# Substitutions in a nanobody designed against ribosomal protein bL21

Target, large ribosomal subunit protein bL21 from Rickettsia peacockii: MFAVIKAGGKQYKVDRNSIIKVEKIDGELGSKIQFDQVLMIGEYSKPSFIGTPIVKGAVVTAEITNQLKDNKIIVFKKKRRKNYRRKAGHRQELTELKILDITKQ

Starting nanobody (VHH), numbered sequentially along the chain: QVQLQESGGGLVQAGGSLRLSCAASGNILSNAPMGWYRQAPGKERELVAGIPSRGFTLYADSVKGRFTISRDNAKNTVYLQMNSLKPEDTAVYYCAVDNRRRKYYIFDFDYWGQGTQVTVSS

A model of the two together, with the target as the first chain:
């Protein structure tokens, strides 16, 4: 069984024990989170539940396993031009989650 | 600000039942998430059951099917019905509430009760 959830403006396909990194969610390590924006639930051998836009009665439960800082620096080197423009990135704070369960009422 | 008062703990024989209550008072957000934690001697505090503002109640695997969390919004009270109690359920049980506005339903709490002892004898 897998689900597609929406978190932080992005979509993630997850099953139990998936590890994903999402936009930072404030919380202590070990905290449980419920995502109620479930767009789809599917199984290999069964029909899918497809939300319009949300699968009603569906929740994905996850645990915070790490709080991360990631330094994304986008550097576009145009050495063929004298007016090289450097685009400095900003730090992206991420929360690492372990998917514990996918529940449909 | 927010005060939590637990009650209903005590001594019970294995296989018995207890009902814990937690009355919340003060300036509490409507439908603030609440939960029950427990801490046995020498062990880390663990979430036993949680009730979010929206979504599903959450239970530790060790208590599923035996414990039920519920809420009485009129009394600002959360309950933990504990059935089929085992000696390993012996712990101090803490009520907690998250009185912060959050984007997600997260069980990370900022106010805690004083705890109530539950002792399950063999």
């Amino acid at each position: 069984m897998f689900a597609v959830i929406k978190a932080g403006g992005k979509q993630y396909k997850v099953d139990r024990n998936s590890i994903i990194k999402v936009e930072k969610i404030d919380g202590e390590l070990g905290s449980k989170i419920q995502f109620d924006q479930v767009l789809m639930i599917g199984e290999y051998s069964k029909p899918s539940f497809i939300g319009t836009p949300i699968v009603k009665g569906a929740v994905v439960t996850a645990e915070i396993t790490n709080q991360l800082k990631d330094n994304k620096i986008i550097v576009f080197k145009k050495k063929r031009r004298k007016n090289y423009r450097r685009k400095a990135g900003h730090r992206q704070e991420l929360t690492e989650l372990k998917i514990l369960d996918i529940t449909k009422q | 600000q927010v005060q939590l008062q637990e009650s209903g703990g005590g001594l019970v024989q294995a296989g018995g039942s207890l009902r814990l209550s937690c009355a919340a008072s003060g300036n509490i957000l409507s439908n603030a998430p609440m939960g029950w934690y427990r801490q046995a001697p020498g062990k880390e505090r663990e979430l036993v059951a949680g009730i979010p503002s929206r979504g599903f109640t959450l239970y530790a695997d060790s208590v599923k099917g035996r414990f039920t969390i519920s809420r009485d919004n009129a009394k600002n009270t959360v309950y933990l019905q504990m059935n089929s109690l085992k000696p390993e359920d012996t712990a101090v049980y803490y009520c907690a509430v998250d009185n912060r506005r959050r984007k997600y339903y997260i069980f990370d709490f900022d106010y805690w009760g004083q705890g109530t002892q539950v002792t399950v004898s063999s």

All structures and outcomes here are computational predictions, and none comes from an assay.

## CDR2 and CDR3 at the target surface

Introducing Pro52 to Tyr into the binder's CDR2 lowers its predicted affinity relative to the reference, the best design so far and at this point the starting nanobody. The proline only grazes target Gln34. The variant cannot be placed reliably on the target, perhaps because a bulky ring needs more room than this site offers.

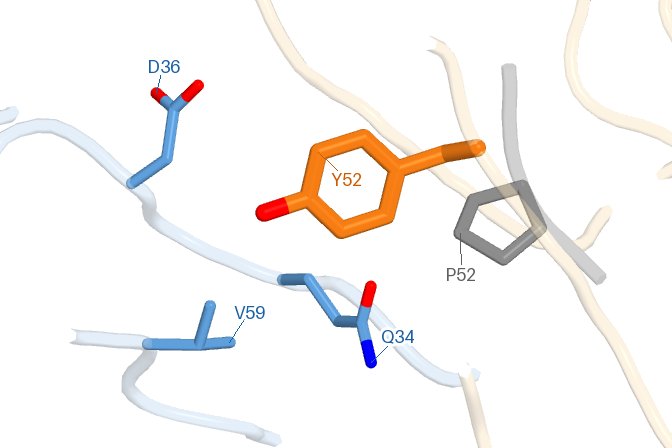
Pro52 to Tyr near target Gln34, Asp36 and Val59, with the old side chain gray, the new one orange and target residues blue. Throughout, dashed lines are the polar contacts of just the one model drawn; the text goes by what most predictions agree on, which may be fewer bonds.

The variant combining Lys103 to Arg and Ile106 to Leu in CDR3 is predicted to bind less well. In the reference, Lys103 brushes target Gly8, while Ile106 rests on target Ser31 and Ile33. Both substitutions are conservative, yet the variant's position becomes uncertain, and their effects cannot be separated.

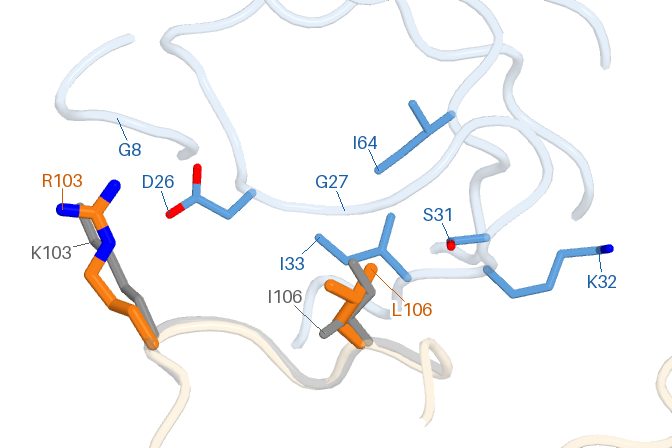
Ile106 to Leu and Lys103 to Arg, with target Gly8, Ser31, Ile33 and nearby residues.

Once Arg102 to Gly is in the sequence, affinity is expected to be lower. This CDR3 arginine forms a hydrogen bond with the backbone of target Asp26. Glycine removes the side chain and adds flexibility, either of which could explain why no dependable complex emerges.

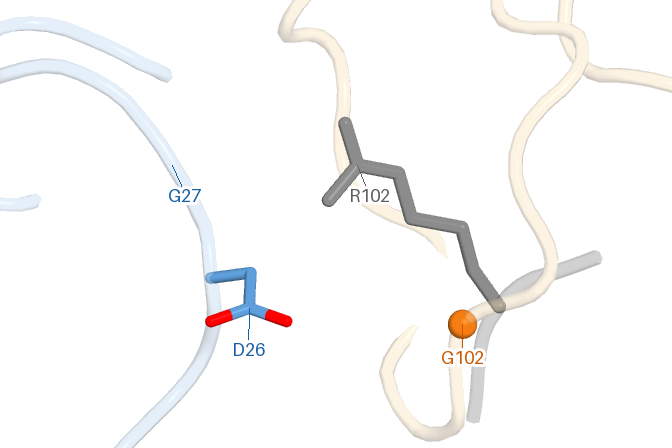
Arg102 to Gly beside target Asp26 and Gly27.

The computed effect of Phe56 to Leu on binding is roughly neutral, and the reference stays as it is. Both residues make a backbone hydrogen bond to target Gln34 and lie against target Val59 and Thr103. Leucine gives up contact with target Gly57 and reaches target Gln105. This CDR2 position therefore seems to accept a sizeable hydrophobic side chain without an aromatic ring.

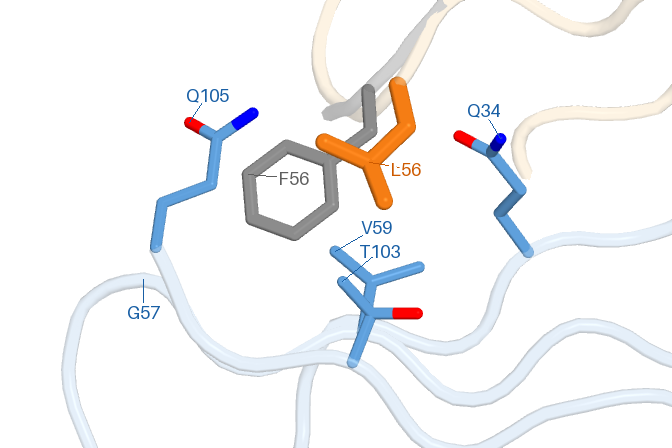
Phe56 to Leu among target Gln34, Gly57, Val59, Thr103 and Gln105.

Introducing Gly55 to Tyr weakens predicted binding. The CDR2 glycine makes only glancing contact with target Gln34 and Val59, and the variant has no well-defined placement. Tyrosine may crowd this spot or disfavor a backbone turn that glycine adopts easily.

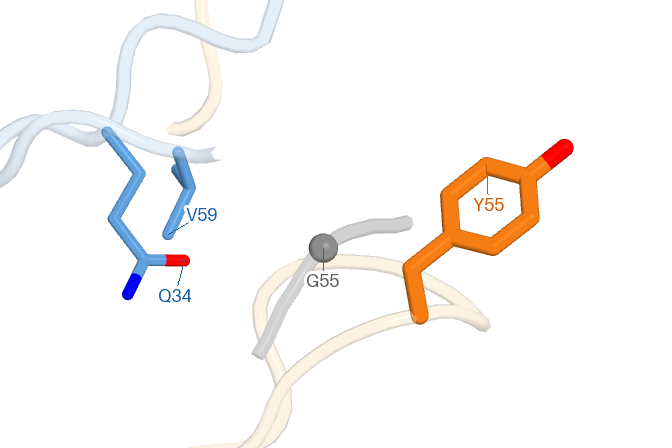
Gly55 to Tyr near target Gln34 and Val59.

## Tyr104, Asp108 and the surrounding interface

In predicted binding, the Tyr104 to Ile variant is impaired. This CDR3 tyrosine lies against target Ile25 and Phe35 and forms a hydrogen bond with the backbone of target Gly8. Isoleucine keeps hydrophobic character but lacks the ring's reach and its hydroxyl, which may be why the complex becomes uncertain.

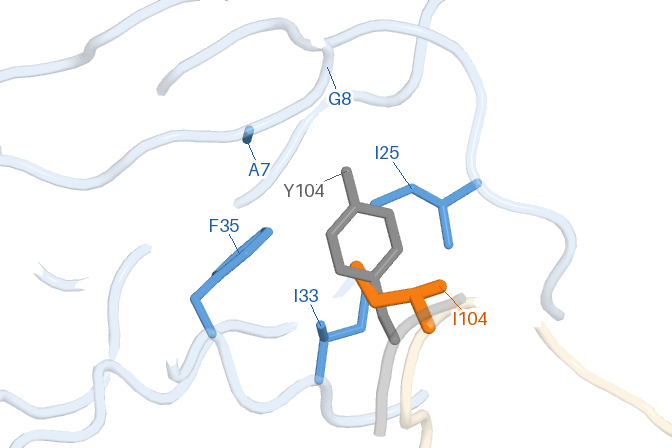
Tyr104 to Ile beside target Ala7, Gly8, Ile25, Ile33 and Phe35.

With Pro52 to Tyr and Lys103 to Arg together, affinity is expected to fall. The original residues touch the target only lightly, at Gln34 and Gly8 respectively, and the variant's contacts cannot be assigned reliably. Tyr52 is unfavorable alone, so this result says little about Arg103.

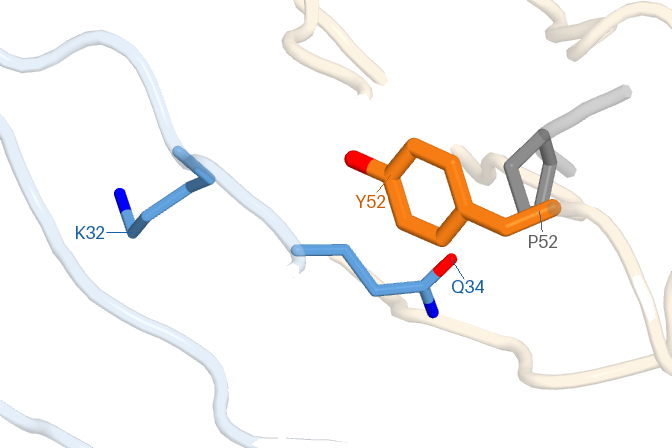
Pro52 to Tyr near target Lys32 and Gln34.

The modelled effect of Asp108 to Val on binding is a reduction. The CDR3 aspartate sits near the like charge of target Glu28, but also forms a hydrogen bond with that residue's backbone. Valine removes both the potential repulsion and the polar side chain, and no clear binding arrangement results. The hydrogen bond may be worth more than the repulsion costs.

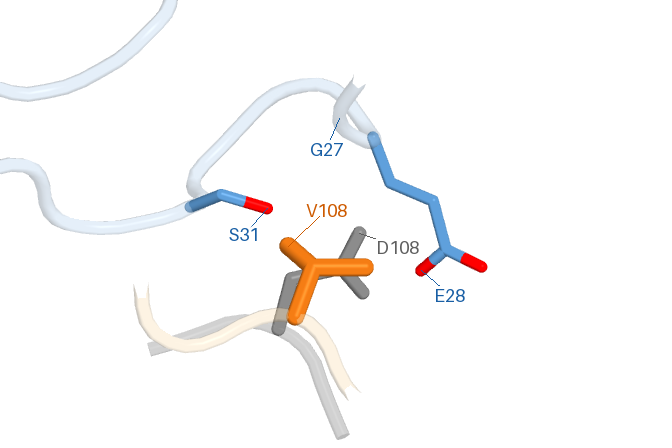
Asp108 to Val beside target Gly27, Glu28 and Ser31.

Introducing Tyr104 to Asn with Phe107 to Tyr lowers computed affinity. In the reference, Phe107 pairs backbone to backbone with target Lys32 and rests against that residue and target Gln34. The variant adds a hydroxyl there and replaces the ring beside target Ile25 and Phe35 with a short amide. Its placement is unreliable, and either substitution could be responsible.

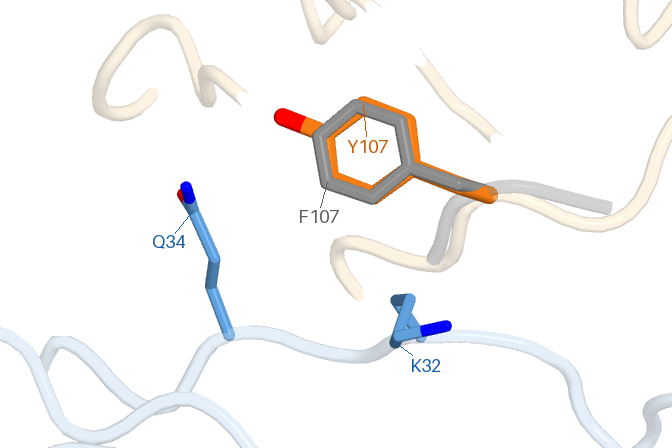
Phe107 to Tyr beside target Lys32 and Gln34.

The variant carrying Tyr104 to Phe and Phe107 to Leu is impaired in predicted binding. Position 104 keeps its ring but loses its hydroxyl, while position 107 loses the ring that covers target Lys32 and Gln34. The resulting complex is uncertain, and the pairing leaves open whether Phe104 alone would be tolerated.

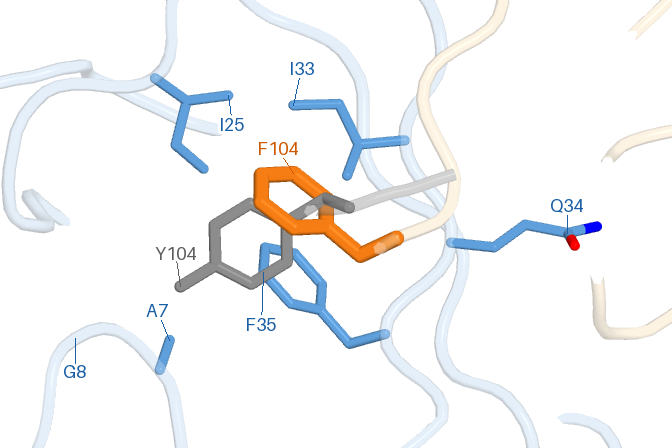
Tyr104 to Phe, laid onto the earlier design's pose, near target Gly8, Ile25, Ile33 and Phe35.

Once Arg102 to Asn and Ile106 to Trp are in the sequence, affinity is expected to be much lower. Asparagine may be too short to reach the backbone of target Asp26, and tryptophan may overfill the space by target Ser31 and Ile33. With no trustworthy placement and no test of either substitution alone, both explanations are tentative.

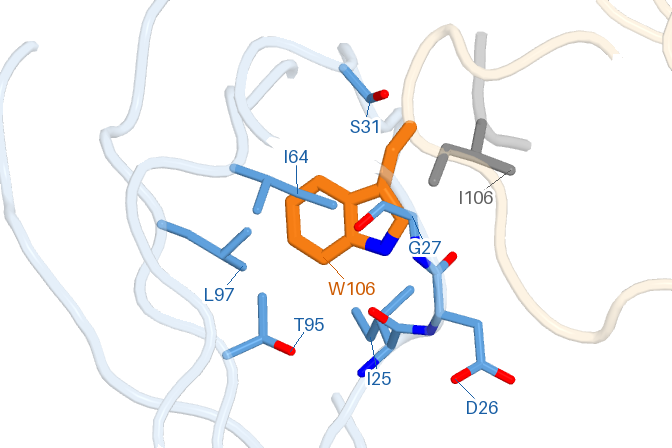
Ile106 to Trp, laid onto the earlier design's pose, near target Ile25, Gly27, Ser31, Ile64 and Leu97.

The predicted effect of Leu58 to Gly with Tyr104 to Thr is a large reduction in binding. Leu58 in CDR2 leans on target Lys32, and Tyr104 on target Ile25 and Phe35. The variant finds no settled position, plausibly because two loops lose nonpolar surface at once, though the share of each is unknown.

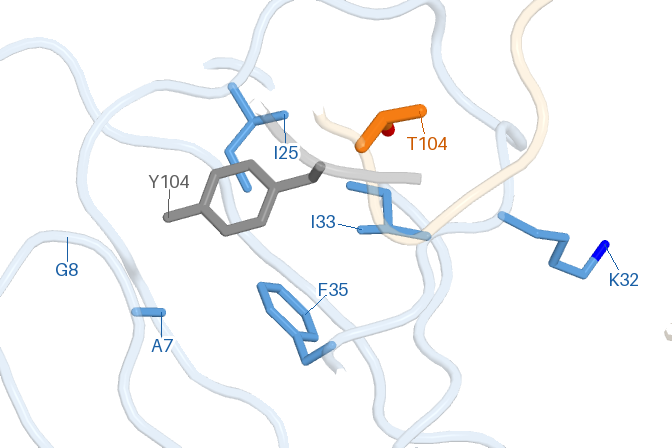
Tyr104 to Thr, laid onto the earlier design's pose, near target Gly8, Ile25, Ile33 and Phe35.

Introducing Tyr104 to Ser alone lowers predicted affinity. Serine retains a hydroxyl, but probably cannot span the distance to target Gly8 or cover target Ile25 and Phe35. The variant's own contacts remain unresolved.

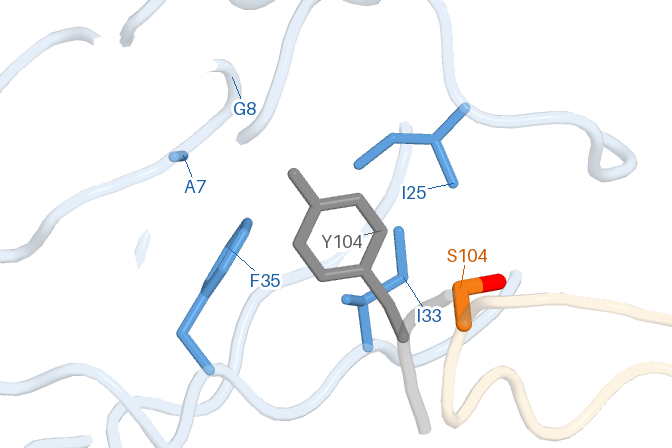
Tyr104 to Ser beside target Ala7, Gly8, Ile25, Ile33 and Phe35.

Binding of the Tyr104 to Leu variant is computed to be impaired, again without a dependable complex. Like isoleucine, leucine offers a branched aliphatic surface to target Ile25 and Phe35. Together, the single substitutions suggest that this site favors tyrosine's long, flat shape over hydrophobicity or a hydroxyl alone.

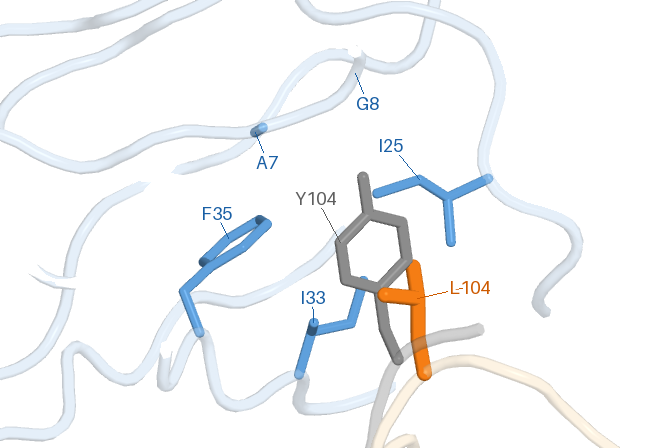
Tyr104 to Leu beside target Ala7, Gly8, Ile25, Ile33 and Phe35.

With Asp108 to His in place, expected affinity is lower. Histidine removes the negative charge near target Glu28 and can still form hydrogen bonds, yet the variant's position is poorly defined. Considered alongside valine, this suggests that aspartate's compact carboxylate is well suited to the backbone of this target loop.

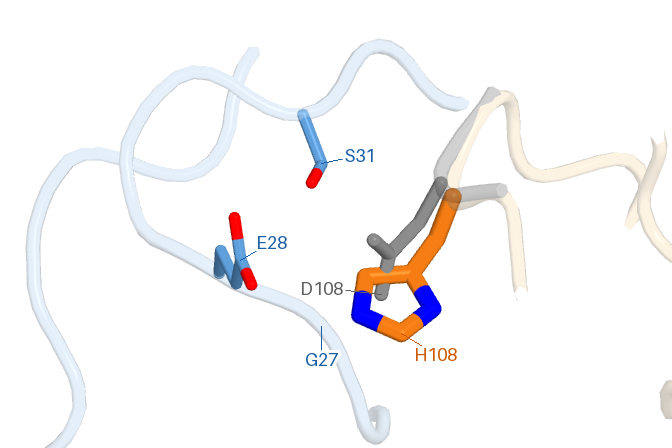
Asp108 to His beside target Gly27, Glu28 and Ser31.

## Target Gln34 and the three binder loops

The predicted effect of Pro52 to Asn on binding is a large improvement, and this variant becomes the reference. Where proline only skims target Gln34, asparagine forms a hydrogen bond with it. A small amide can both donate and accept such bonds, and presumably fits where tyrosine is too bulky.

Other contacts shift as well. Binder Phe56 reaches target Ala58, binder Tyr105 settles against target Gln34, and binder Ile106 trades target Ser31 for Ile25. The gain may therefore reflect better seating of both CDR2 and CDR3.

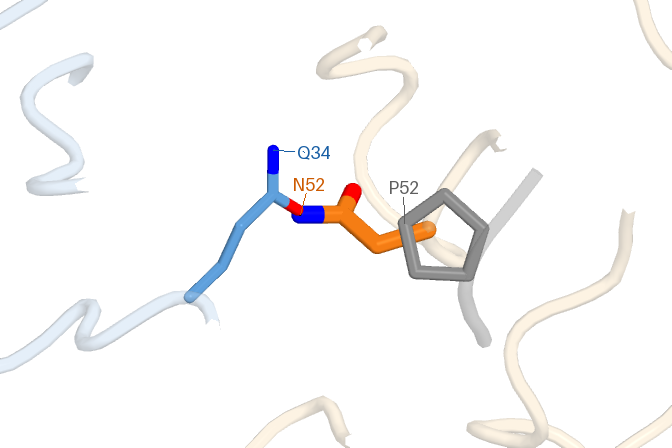
Pro52 to Asn beside target Gln34.

Introducing Pro33 to Gly into the binder's CDR1 sharply lowers its computed affinity relative to this Asn52 reference. Neither residue touches the target consistently, but binder Phe56 loses contact with target Gln105, and binder Tyr105 no longer rests against target Gln34. The effect appears indirect: the rigid proline may help hold the neighboring loops in place.

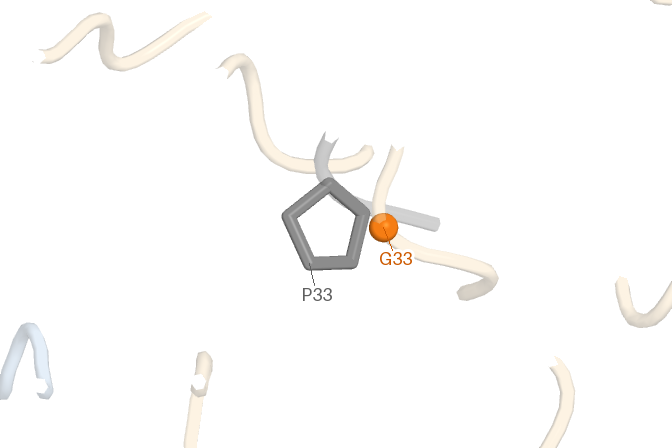
Pro33 to Gly, with no target residue close enough to be drawn.

In modelled binding, the Arg102 to Ser variant is impaired. The hydrogen bond to the backbone of target Asp26 disappears, and serine makes no lasting contact in its place. Binder Asp108 gains contact with target Glu28, apparently without compensating. As with glycine, the loss may involve arginine's reach or its positive charge near an acidic target loop.

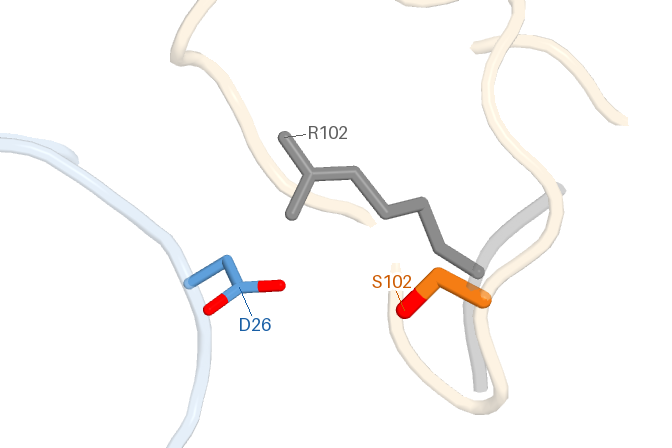
Arg102 to Ser near target Asp26.

Once binder Met34 to Phe and Ile106 to Leu are in the sequence, affinity is predicted to be higher, and both join Asn52 in the reference. Position 34 in CDR1 makes no persistent target contact before or after. Leu106 keeps isoleucine's contacts with target Ile25 and Ile33 and adds target Gly27. Binder Tyr105 gains a hydrogen bond to target Asp36, and binder Asp108 gains one to target Ser31.

Meanwhile, binder Arg102 loses its bond to target Asp26, and binder Tyr104 loses its bond to target Gly8 and its contact with target Ala7. Those bonds thus seem dispensable in this setting. Neither substitution can be credited alone, and Leu106 also appears in the earlier, less favorable variant with Arg103.

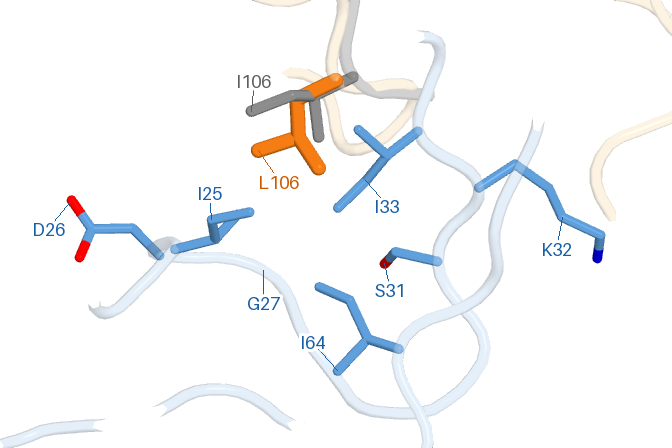
Ile106 to Leu among target Ile25, Gly27, Ile33 and neighboring residues.

## The resulting interface

The best design carries Met34 to Phe, Pro52 to Asn and Ile106 to Leu. Its interface is modelled with confidence, and it is predicted to bind far better than the starting nanobody.

Its sequence is: QVQLQESGGGLVQAGGSLRLSCAASGNILSNAPFGWYRQAPGKERELVAGINSRGFTLYADSVKGRFTISRDNAKNTVYLQMNSLKPEDTAVYYCAVDNRRRKYYLFDFDYWGQGTQVTVSS

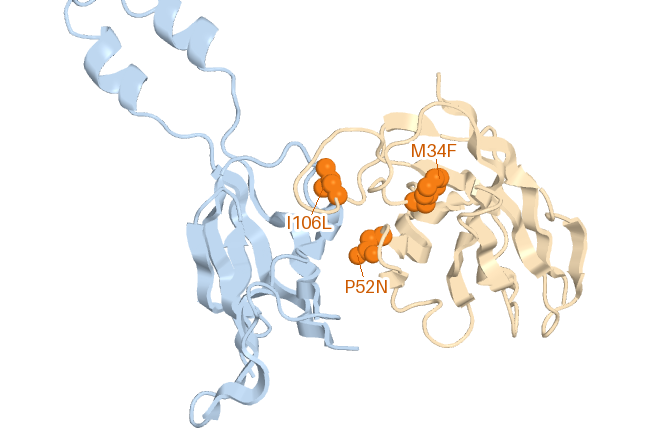
The whole final complex, with the target pale blue, the binder pale orange and side chains that differ from the start as orange spheres.

The predictions favor a CDR3 that runs along the target strand from Ser31 to Phe35, with binder Tyr105 and Phe107 pairing backbone to backbone with target Gln34 and Lys32. Beside this pairing, they favor tyrosine at binder position 104, against target Ile25, Ile33 and Phe35, and a medium-sized aliphatic residue at 106. Aspartate is preferred at 108, where it bonds to target Ser31 and the Glu28 backbone despite the nearby negative charge.

In CDR2, the clearest predicted gain comes from a small amide at position 52 that bonds to target Gln34. Position 56 accepts phenylalanine or leucine against target Val59. Binder Leu58 covers target Lys32 and Gln34, and binder Arg54 forms a salt bridge with target Asp36, although neither is varied alone.

The predictions argue against tyrosine at binder positions 52 and 55, smaller nonaromatic residues at 104, and valine or histidine at 108. They also favor keeping binder Pro33 and Arg102, since replacing either with a smaller residue is costly even though neither holds a steady target contact in the best design.